Scientist: The target is a fimbrial chaperone from Escherichia, with this sequence: MSCRLQFRTRIKLFYRPAGLKGDIKSSPGELRFTRNGKQIKIDNPTVFNITFSDVFINGHEIEKSGMVPAKGSLNINLPAGVNSASQIKYNTINDFGSSGEYLTREIN

The starting design is an 88-residue minibinder: PSLPEEIISRIVEASIEVAEEYGDPDQEIVLDIQITFMLDENGNLTVKVVVNGEELFEQRLSAKLTREEVVRKVIERYREELVKFLLQ

Backbone model:
């Protein structure tokens, strides 16, 4: 099949149901981190999507960590040469686009 | 607006309606929607829609269809497939 023209677009749409229960301010602290080899799995048990601002493992900044969907997960890659990954330090972006306070959590 | 622009706008509207009616009311919902329009040498349009990395459908629309028929067919198909996606 020959294609003379191609146009592609991408839309990221967030829908927050009215009356959604949960504490959005505490949600970044509920993230759980598990090491699977050279990856860290990030579980989000909350009802809110959580977008990272800064992420550090063993003093190394992890770029483009992205978003952990509500009741979902995200995998990130450890940088080359990082052998110890017992803790993760991070902050997140609030509804107004501002970065929140840094949090530290164990990587299990 | 162009035909792609109209389809995109209608997909956004349909997404909100379907999410409200069929989405889990107890969590935020993210829809990462990728739409590809492919026009062949005969004027036939193919519309491919991917949501959250999962292809919902690929639909071929004959060059003989009116603009209104194209939009209606695409949006009907999108709504149907998005409902299935949210209920899986």
């Amino acid at each position: 099949m020959s294609c003379r023209l191609q146009f592609r677009t991408r839309i990221k749409l967030f829908y927050r149901p009215a009356g959604l229960k949960g504490d959005i301010k505490s949600s970044p602290g509920e993230l759980r981190f598990t090491r699977n080899g050279k990856q860290i799995k990030i579980d989000n048990p909350t009802v809110f999507n959580i977008t990272f601002s800064d992420v550090f493992i063993n003093g190394h900044e992890i770029e483009k960590s992205g978003m952990v969907p509500a009741k979902g997960s995200l995998n990130i890659n450890l940088p080359a040469g990082v052998n110890s990954a017992s803790q993760i330090k991070y902050n997140t972006i609030n509804d107004f686009g501002s970065s929140g306070e840094y949090l530290t959590r164990e990587i299990n | 607006p162009s035909l792609p622009e109209e389809i995109i706008s209608r997909i956004v509207e349909a997404s909100i309606e379907v999410a409200e009616e069929y989405g889990d009311p107890d969590q935020e919902i993210v829809l990462d929607i990728q739409i590809t329009f492919m026009l062949d040498e005969n004027g036939n349009l193919t519309v491919k829609v991917v949501v959250n990395g999962e292809e919902l459908f690929e639909q071929r629309l004959s060059a003989k269809l009116t603009r209104e028929e194209v939009v209606r067919k695409v949006i009907e198909r999108y709504r149907e497939e998005l409902v299935k996606f949210l209920l899986q």

Where does it sit?

Colleague: Its first strand pairs with the target strand running from R4 to Y15. Its first helix lies over that strand's side chains, and a loop reaches target R16, V47 to N49, and K71. All structures and outcomes here are computed, not measured. Each trial is compared with the baseline, the best design so far.

Scientist: The first trial is Q34E, on the binder's first strand, where the glutamine rests against target R8. What happens?

Colleague: Predicted affinity is about the same, so the baseline stays. The glutamate touches target R8 and R10 but forms no salt bridge, which may be why the opposite charge adds nothing.

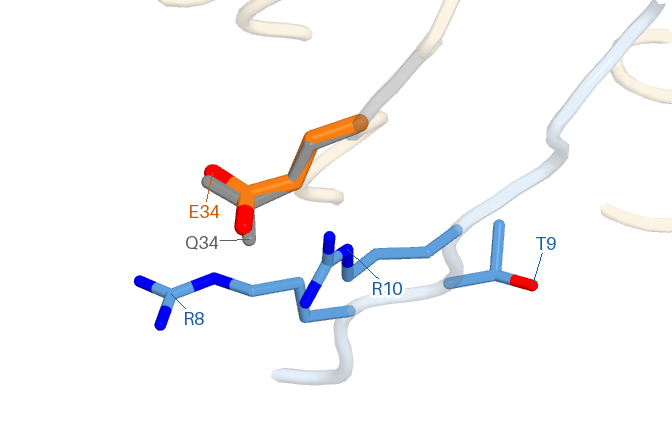
Q34E is shown with target R8, T9 and R10, with the old side chain gray, the new one orange and target residues blue. These views use one predicted model apiece and draw its polar contacts as dashes; the description keeps to bonds found in a majority of the models.

Scientist: And Q27K, at the loop glutamine that contacts target V47 and K71?

Colleague: It comes out level in the prediction and is not kept. Lysine holds both contacts and adds target A70, so its long side chain seems an adequate substitute.

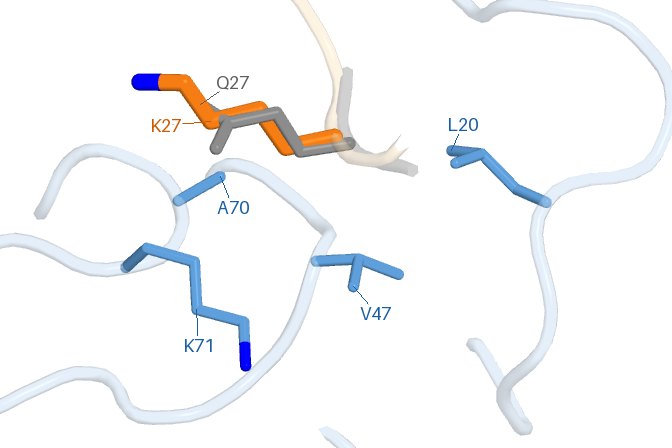
Q27K is shown with target L20, V47, A70 and K71.

Scientist: Next come P25S, L31Y, F37W and E41Q. In the binder's loops, P25 grazes target P17 and L20, and E41 meets R4. On its strand, L31 and F37 lie against target L13 and F7.

Colleague: There is no real predicted difference, and the baseline stands. The tryptophan adds a hydrogen bond to target T9, binder I35 loses its packing there, and Q41 turns to target S2. Small effects may cancel.

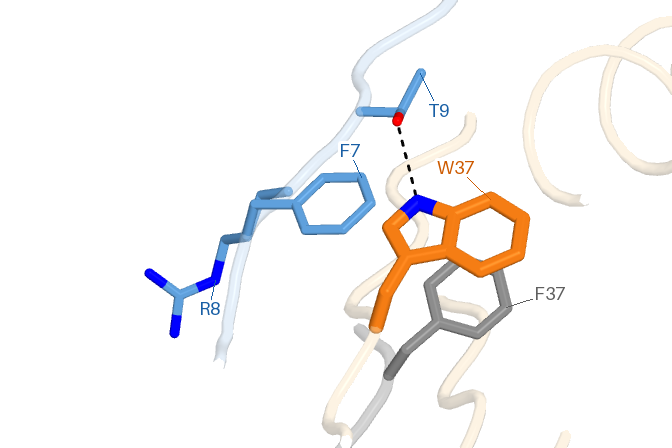
F37W is shown with target F7, R8 and T9.

Scientist: What about A19L, where the first helix meets target Y15?

Colleague: That is a predicted gain, and it becomes the baseline. Leucine still contacts Y15, and its larger nonpolar side chain probably covers the ring better. Binder I8 also picks up target I11, though a couple of contacts elsewhere drop away.

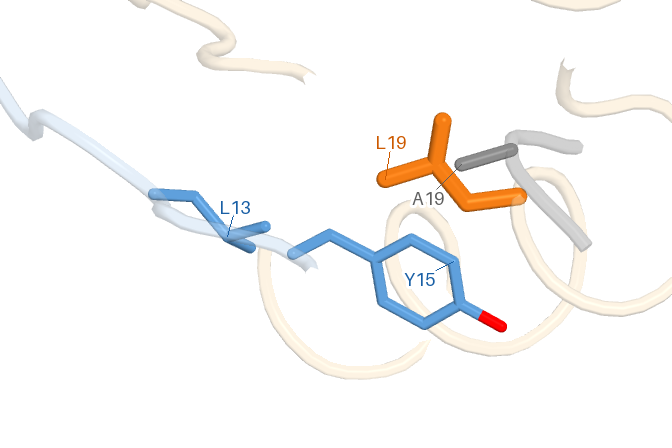
A19L is shown with target L13 and Y15.

Scientist: Near the start of that helix, binder P4 sits against target F7. What does P4L do?

Colleague: Predicted affinity hardly moves, so proline stays. Leucine touches the same ring, while binder I8 and I29 lose packing with target I11 and Y15. Extra bulk here seems to offer no net benefit.

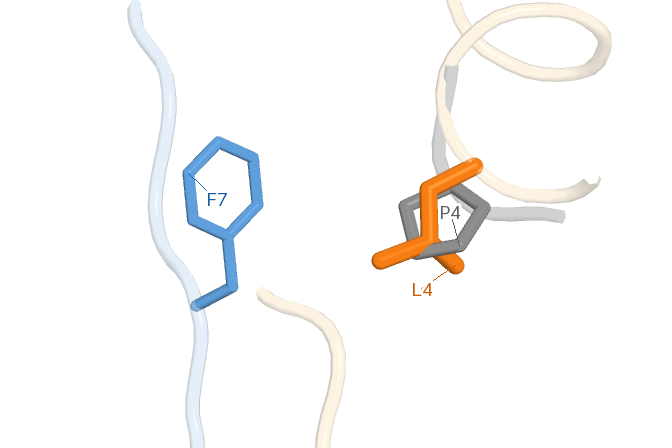
P4L is shown with target F7.

Scientist: Now take L19P, I29L, Q34H and T46E. Binder L19 and I29 both contact target Y15, Q34 currently meets R10, and T46, on the second strand, brushes M1.

Colleague: The design comes out far behind in the prediction and is dropped. The binder shifts, P19 has no stable contact, and binder I8 and E20 lose their packing. Proline lacks the backbone NH that a helix uses for hydrogen bonding, making it a likely cause, though it is not tested alone.

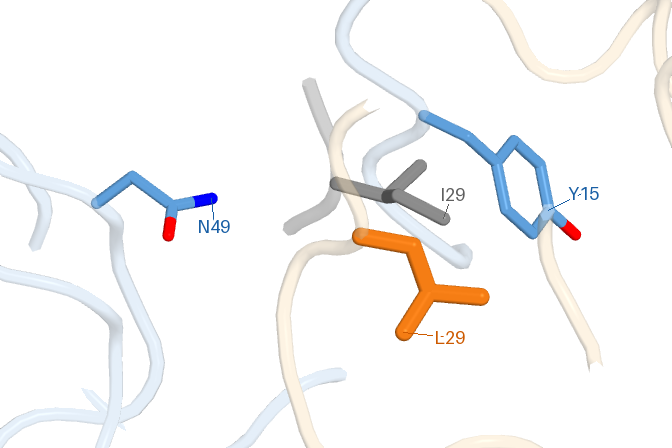
I29L is shown with target Y15 and N49.

Scientist: How about E20D with V30M? The helix glutamate leans on target Y15, and the strand valine on target F14 and M67.

Colleague: Predicted affinity is higher, and both changes enter the baseline. Aspartate hydrogen-bonds to Y15, while methionine keeps the valine's contacts and reaches target K12. A better placed polar group or a longer nonpolar chain could each explain it.

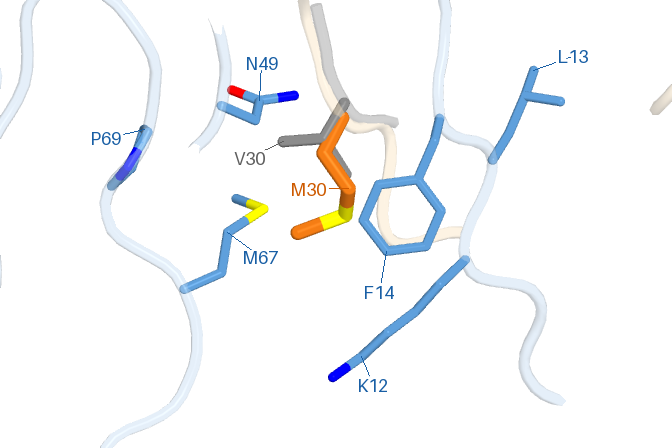
V30M is shown with target K12, L13, F14 and M67.

Scientist: Then come D20E, D26G, Q27E and M30V. Binder D20 and M30 have the contacts you just described, D26 skims target L20 and V47, and Q27 touches V47 and K71.

Colleague: A large predicted loss leaves the baseline as it is. The hydrogen bond from position 20 to target Y15 goes, as does the contact from position 30 to K12. Undoing the previous changes probably matters, but the loop changes may contribute, even though they keep the same neighbors.

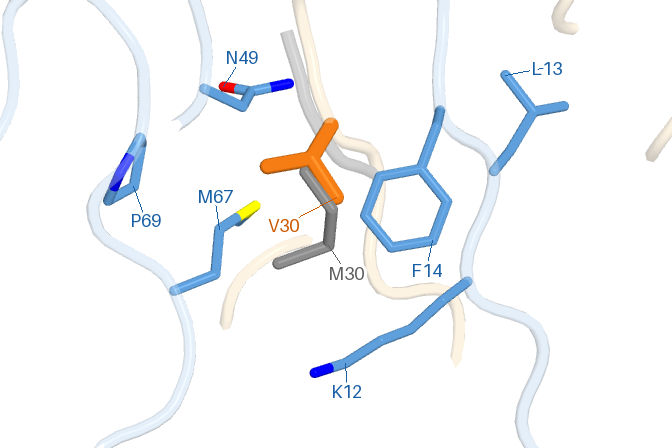
M30V is shown with target K12, L13, F14 and M67.

Scientist: What of I8L, Q27M, E28H and L39V? Binder I8 contacts target T9 and I11, Q27 contacts V47 and K71, and L39 pairs with the backbone of R4 and L5. In the loop, binder E28 forms a salt bridge with target R16, touches F48, and bonds to the backbone of V47 and N49.

Colleague: Predicted affinity is much lower, and none is kept. Histidine retains the hydrogen bonds but loses the salt bridge. Binder L8, M27 and V39 give up target T9, V47 and R4, respectively. The missing charge pair is plausibly one cause among several.

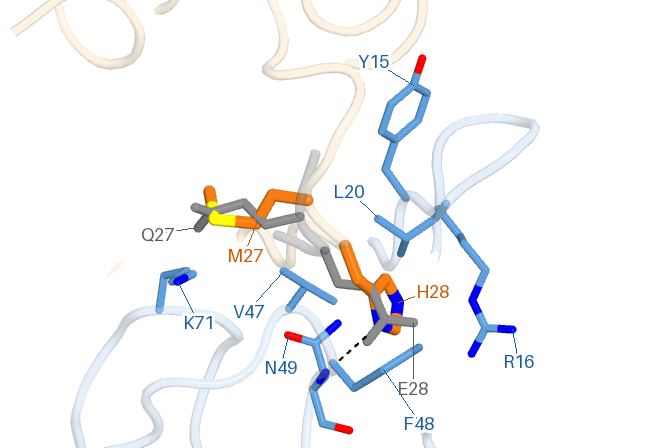
E28H and Q27M are shown with target R16, V47, F48, N49 and K71.

Scientist: On the strand, T36 touches target Q6 and hydrogen-bonds to R8, while M38 lies against target C3 and Q6. How do T36H and M38Y fare?

Colleague: They roughly tie with the baseline in the prediction and are set aside. Histidine now rests on target R8 and tyrosine on R4, apparently an even exchange of contacts.

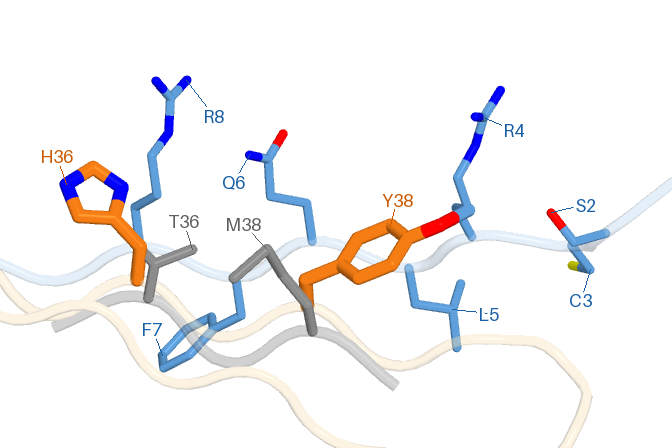
T36H and M38Y are shown with target C3, R4, Q6 and R8.

Scientist: Next are I29T, L31E, I35T and L39E. These strand residues pair with the target backbone at Y15, L13, T9, and R4 plus L5, respectively. The first three also pack against their partners.

Colleague: The set comes out ahead in the prediction and becomes the baseline. That packing disappears, but the backbone pairing survives, and T29 gains a backbone hydrogen bond with target N49. The new bond may help, and the glutamates may suit a target strand rich in arginine, though neither forms a salt bridge. No single change can take the credit.

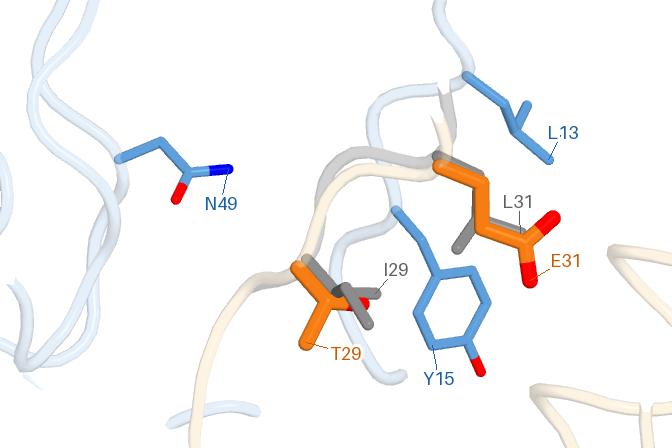
I29T and L31E are shown with target L13, Y15 and N49.

Scientist: Binder D20 now holds target Y15 through hydrogen bonds, including one involving backbone. What follows from D20Q?

Colleague: A predicted loss, so aspartate stays. Glutamine touches Y15 without those bonds, as glutamate does. The shorter side chain probably puts its oxygens at a more suitable distance.

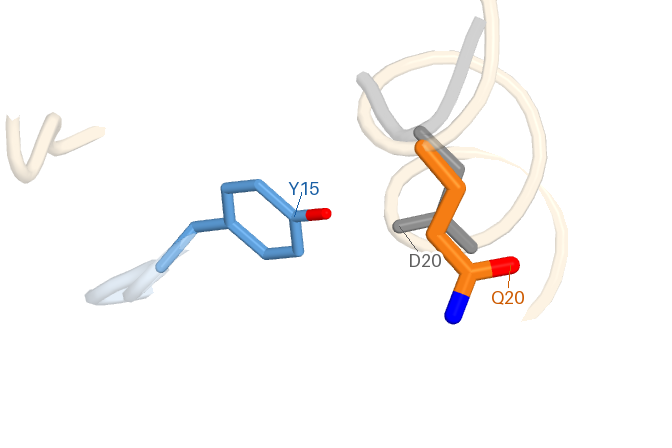
D20Q is shown with target Y15.

Scientist: And E28L with E31Y? Binder E28 has its salt bridge to target R16 and its bonds to V47 and N49, while E31 pairs with target L13.

Colleague: This pair falls far behind in the prediction and is discarded. Tyrosine preserves the pairing, but leucine keeps only a simple contact with R16, and binder Q27 loses its hold on target V47, A70 and K71. That suggests E28 anchors the loop, although E31Y may share the blame.

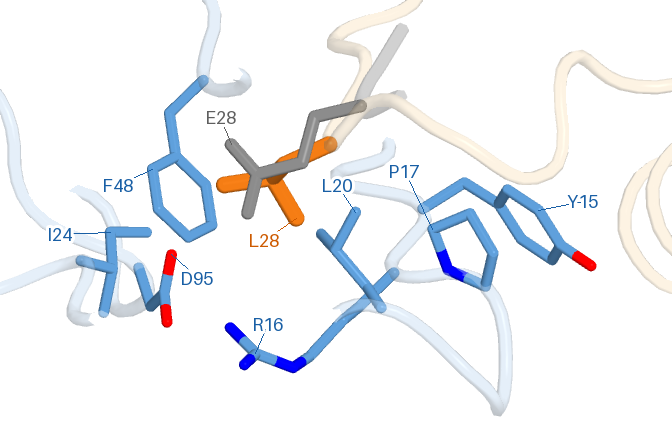
E28L is shown with target Y15, R16, P17 and F48.

Scientist: Consider D26L, E28D, T29S and T36D. Binder D26 lightly touches target L20 and V47, E28 bridges to R16, T29 bonds to Y15 and N49, and T36 meets Q6.

Colleague: The predicted loss is large, and the baseline holds. The binder cannot be placed reliably, so its new contacts are unknown. Aspartate at 28 keeps the charge but might lack the reach, which is only a guess with four changes together.

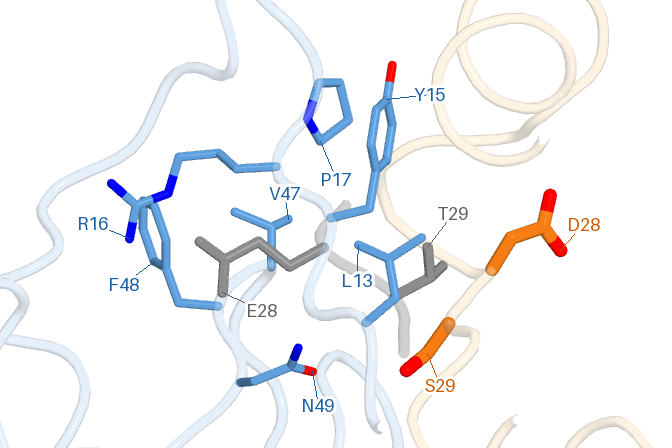
E28D and T29S are laid onto the earlier design's pose, beside target Y15, R16, V47, F48 and N49.

Scientist: What about Q27E and Q34K? Binder Q27 contacts target V47 and K71 and bonds to the backbone of A70, while Q34 only grazes target T9 and R10.

Colleague: Predicted affinity is far lower, so neither is kept. There is no dependable modelled arrangement to inspect. Glutamate cannot donate a side-chain hydrogen bond as glutamine can, and lysine might be repelled by target R8 and R10, so either could be responsible.

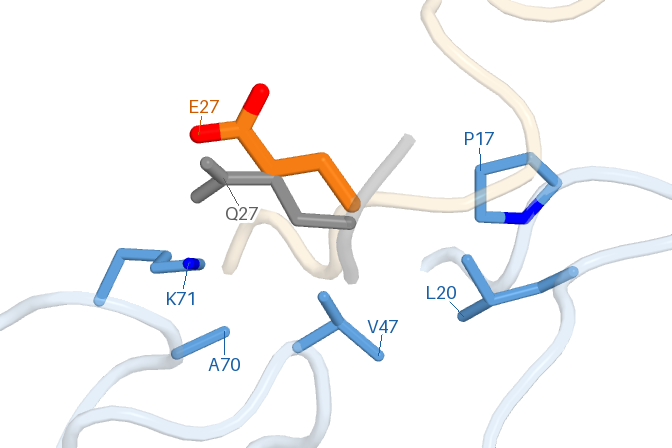
Q27E is laid onto the earlier design's pose, beside target V47, A70 and K71.

Scientist: Then there are V12I and Q34L. The helix valine is now in faint contact with target I11 and L13, as the glutamine is with T9 and R10.

Colleague: The prediction is essentially unchanged, and the baseline stays. Isoleucine settles against target I11, and leucine against R8 and R10. Closer contact at these spots apparently adds little.

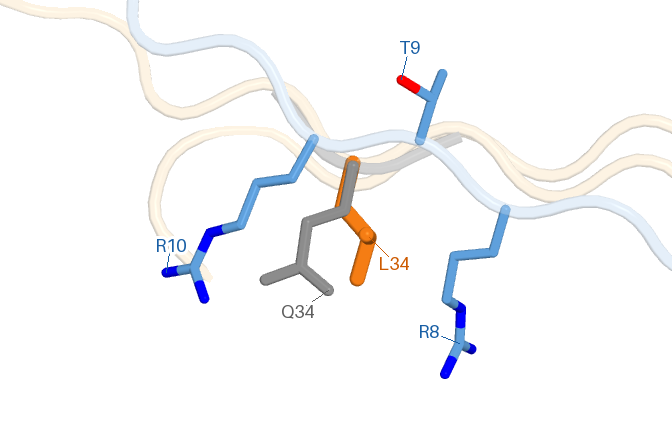
Q34L is shown with target R8, T9 and R10.

Scientist: How do E28R and D40F do? The glutamate is the partner of target R16, and the aspartate, at the strand's end, brushes target S2, C3 and R4.

Colleague: They come out far behind in the prediction and are not adopted. The binder's placement is too uncertain to give contacts. Repulsion between the new arginine and target R16 is a reasonable inference, though D40F is not ruled out.

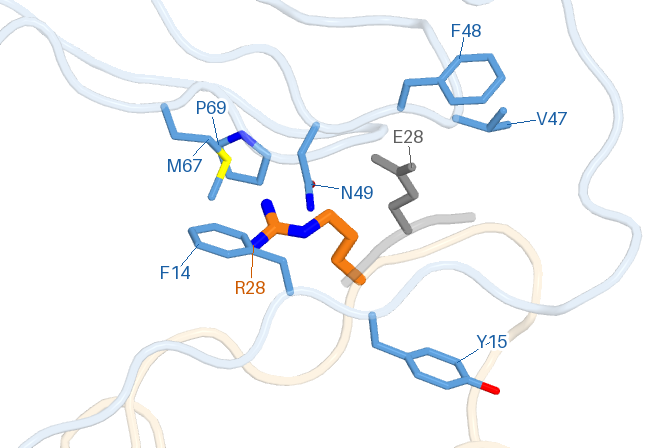
E28R is laid onto the earlier design's pose, beside target Y15, V47, F48 and N49.

Scientist: Which design is best overall?

Colleague: The one carrying A19L, E20D, I29T, V30M, L31E, I35T and L39E. It comes out far ahead of the start in the prediction, with a confidently modelled interface. Its sequence is: PSLPEEIISRIVEASIEVLDEYGDPDQETMEDIQTTFMEDENGNLTVKVVVNGEELFEQRLSAKLTREEVVRKVIERYREELVKFLLQ

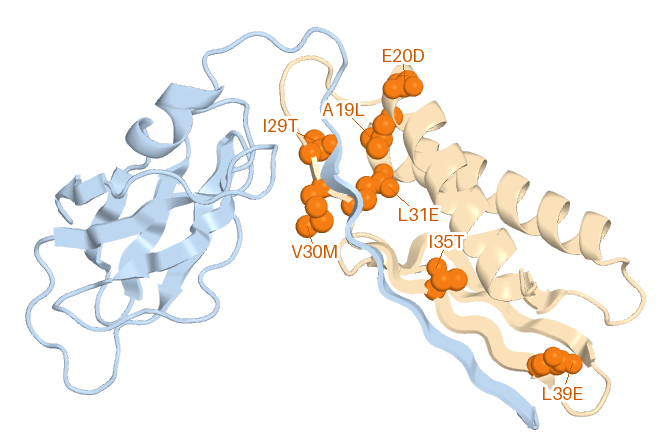
The final complex is shown with the target pale blue, the binder pale orange and side chains that differ from the start as orange spheres.

Scientist: So what does this target want from a binder?

Colleague: The predictions favor a strand whose odd-numbered positions from 29 to 39 pair with the target backbone from Y15 to R4. These need not all be hydrophobic: threonines at 29 and 35 with glutamates at 31 and 39 are favored as a set.

Around target Y15, they favor leucine over alanine at binder position 19 and a short hydrogen-bonding aspartate at 20. Methionine at 30 spans target K12, F14 and M67, though its own contribution is not isolated. In the loop, they favor keeping glutamine at 27 and glutamate at 28, paired with target R16. Every trial replacing E28 gives a large predicted loss, always alongside other changes.

The predictions argue against glutamine at 20 and, less certainly, proline at 19, glutamate at 27 and lysine at 34. Larger side chains at 4, 12 and 36 to 38 bring no predicted gain in the variants tried.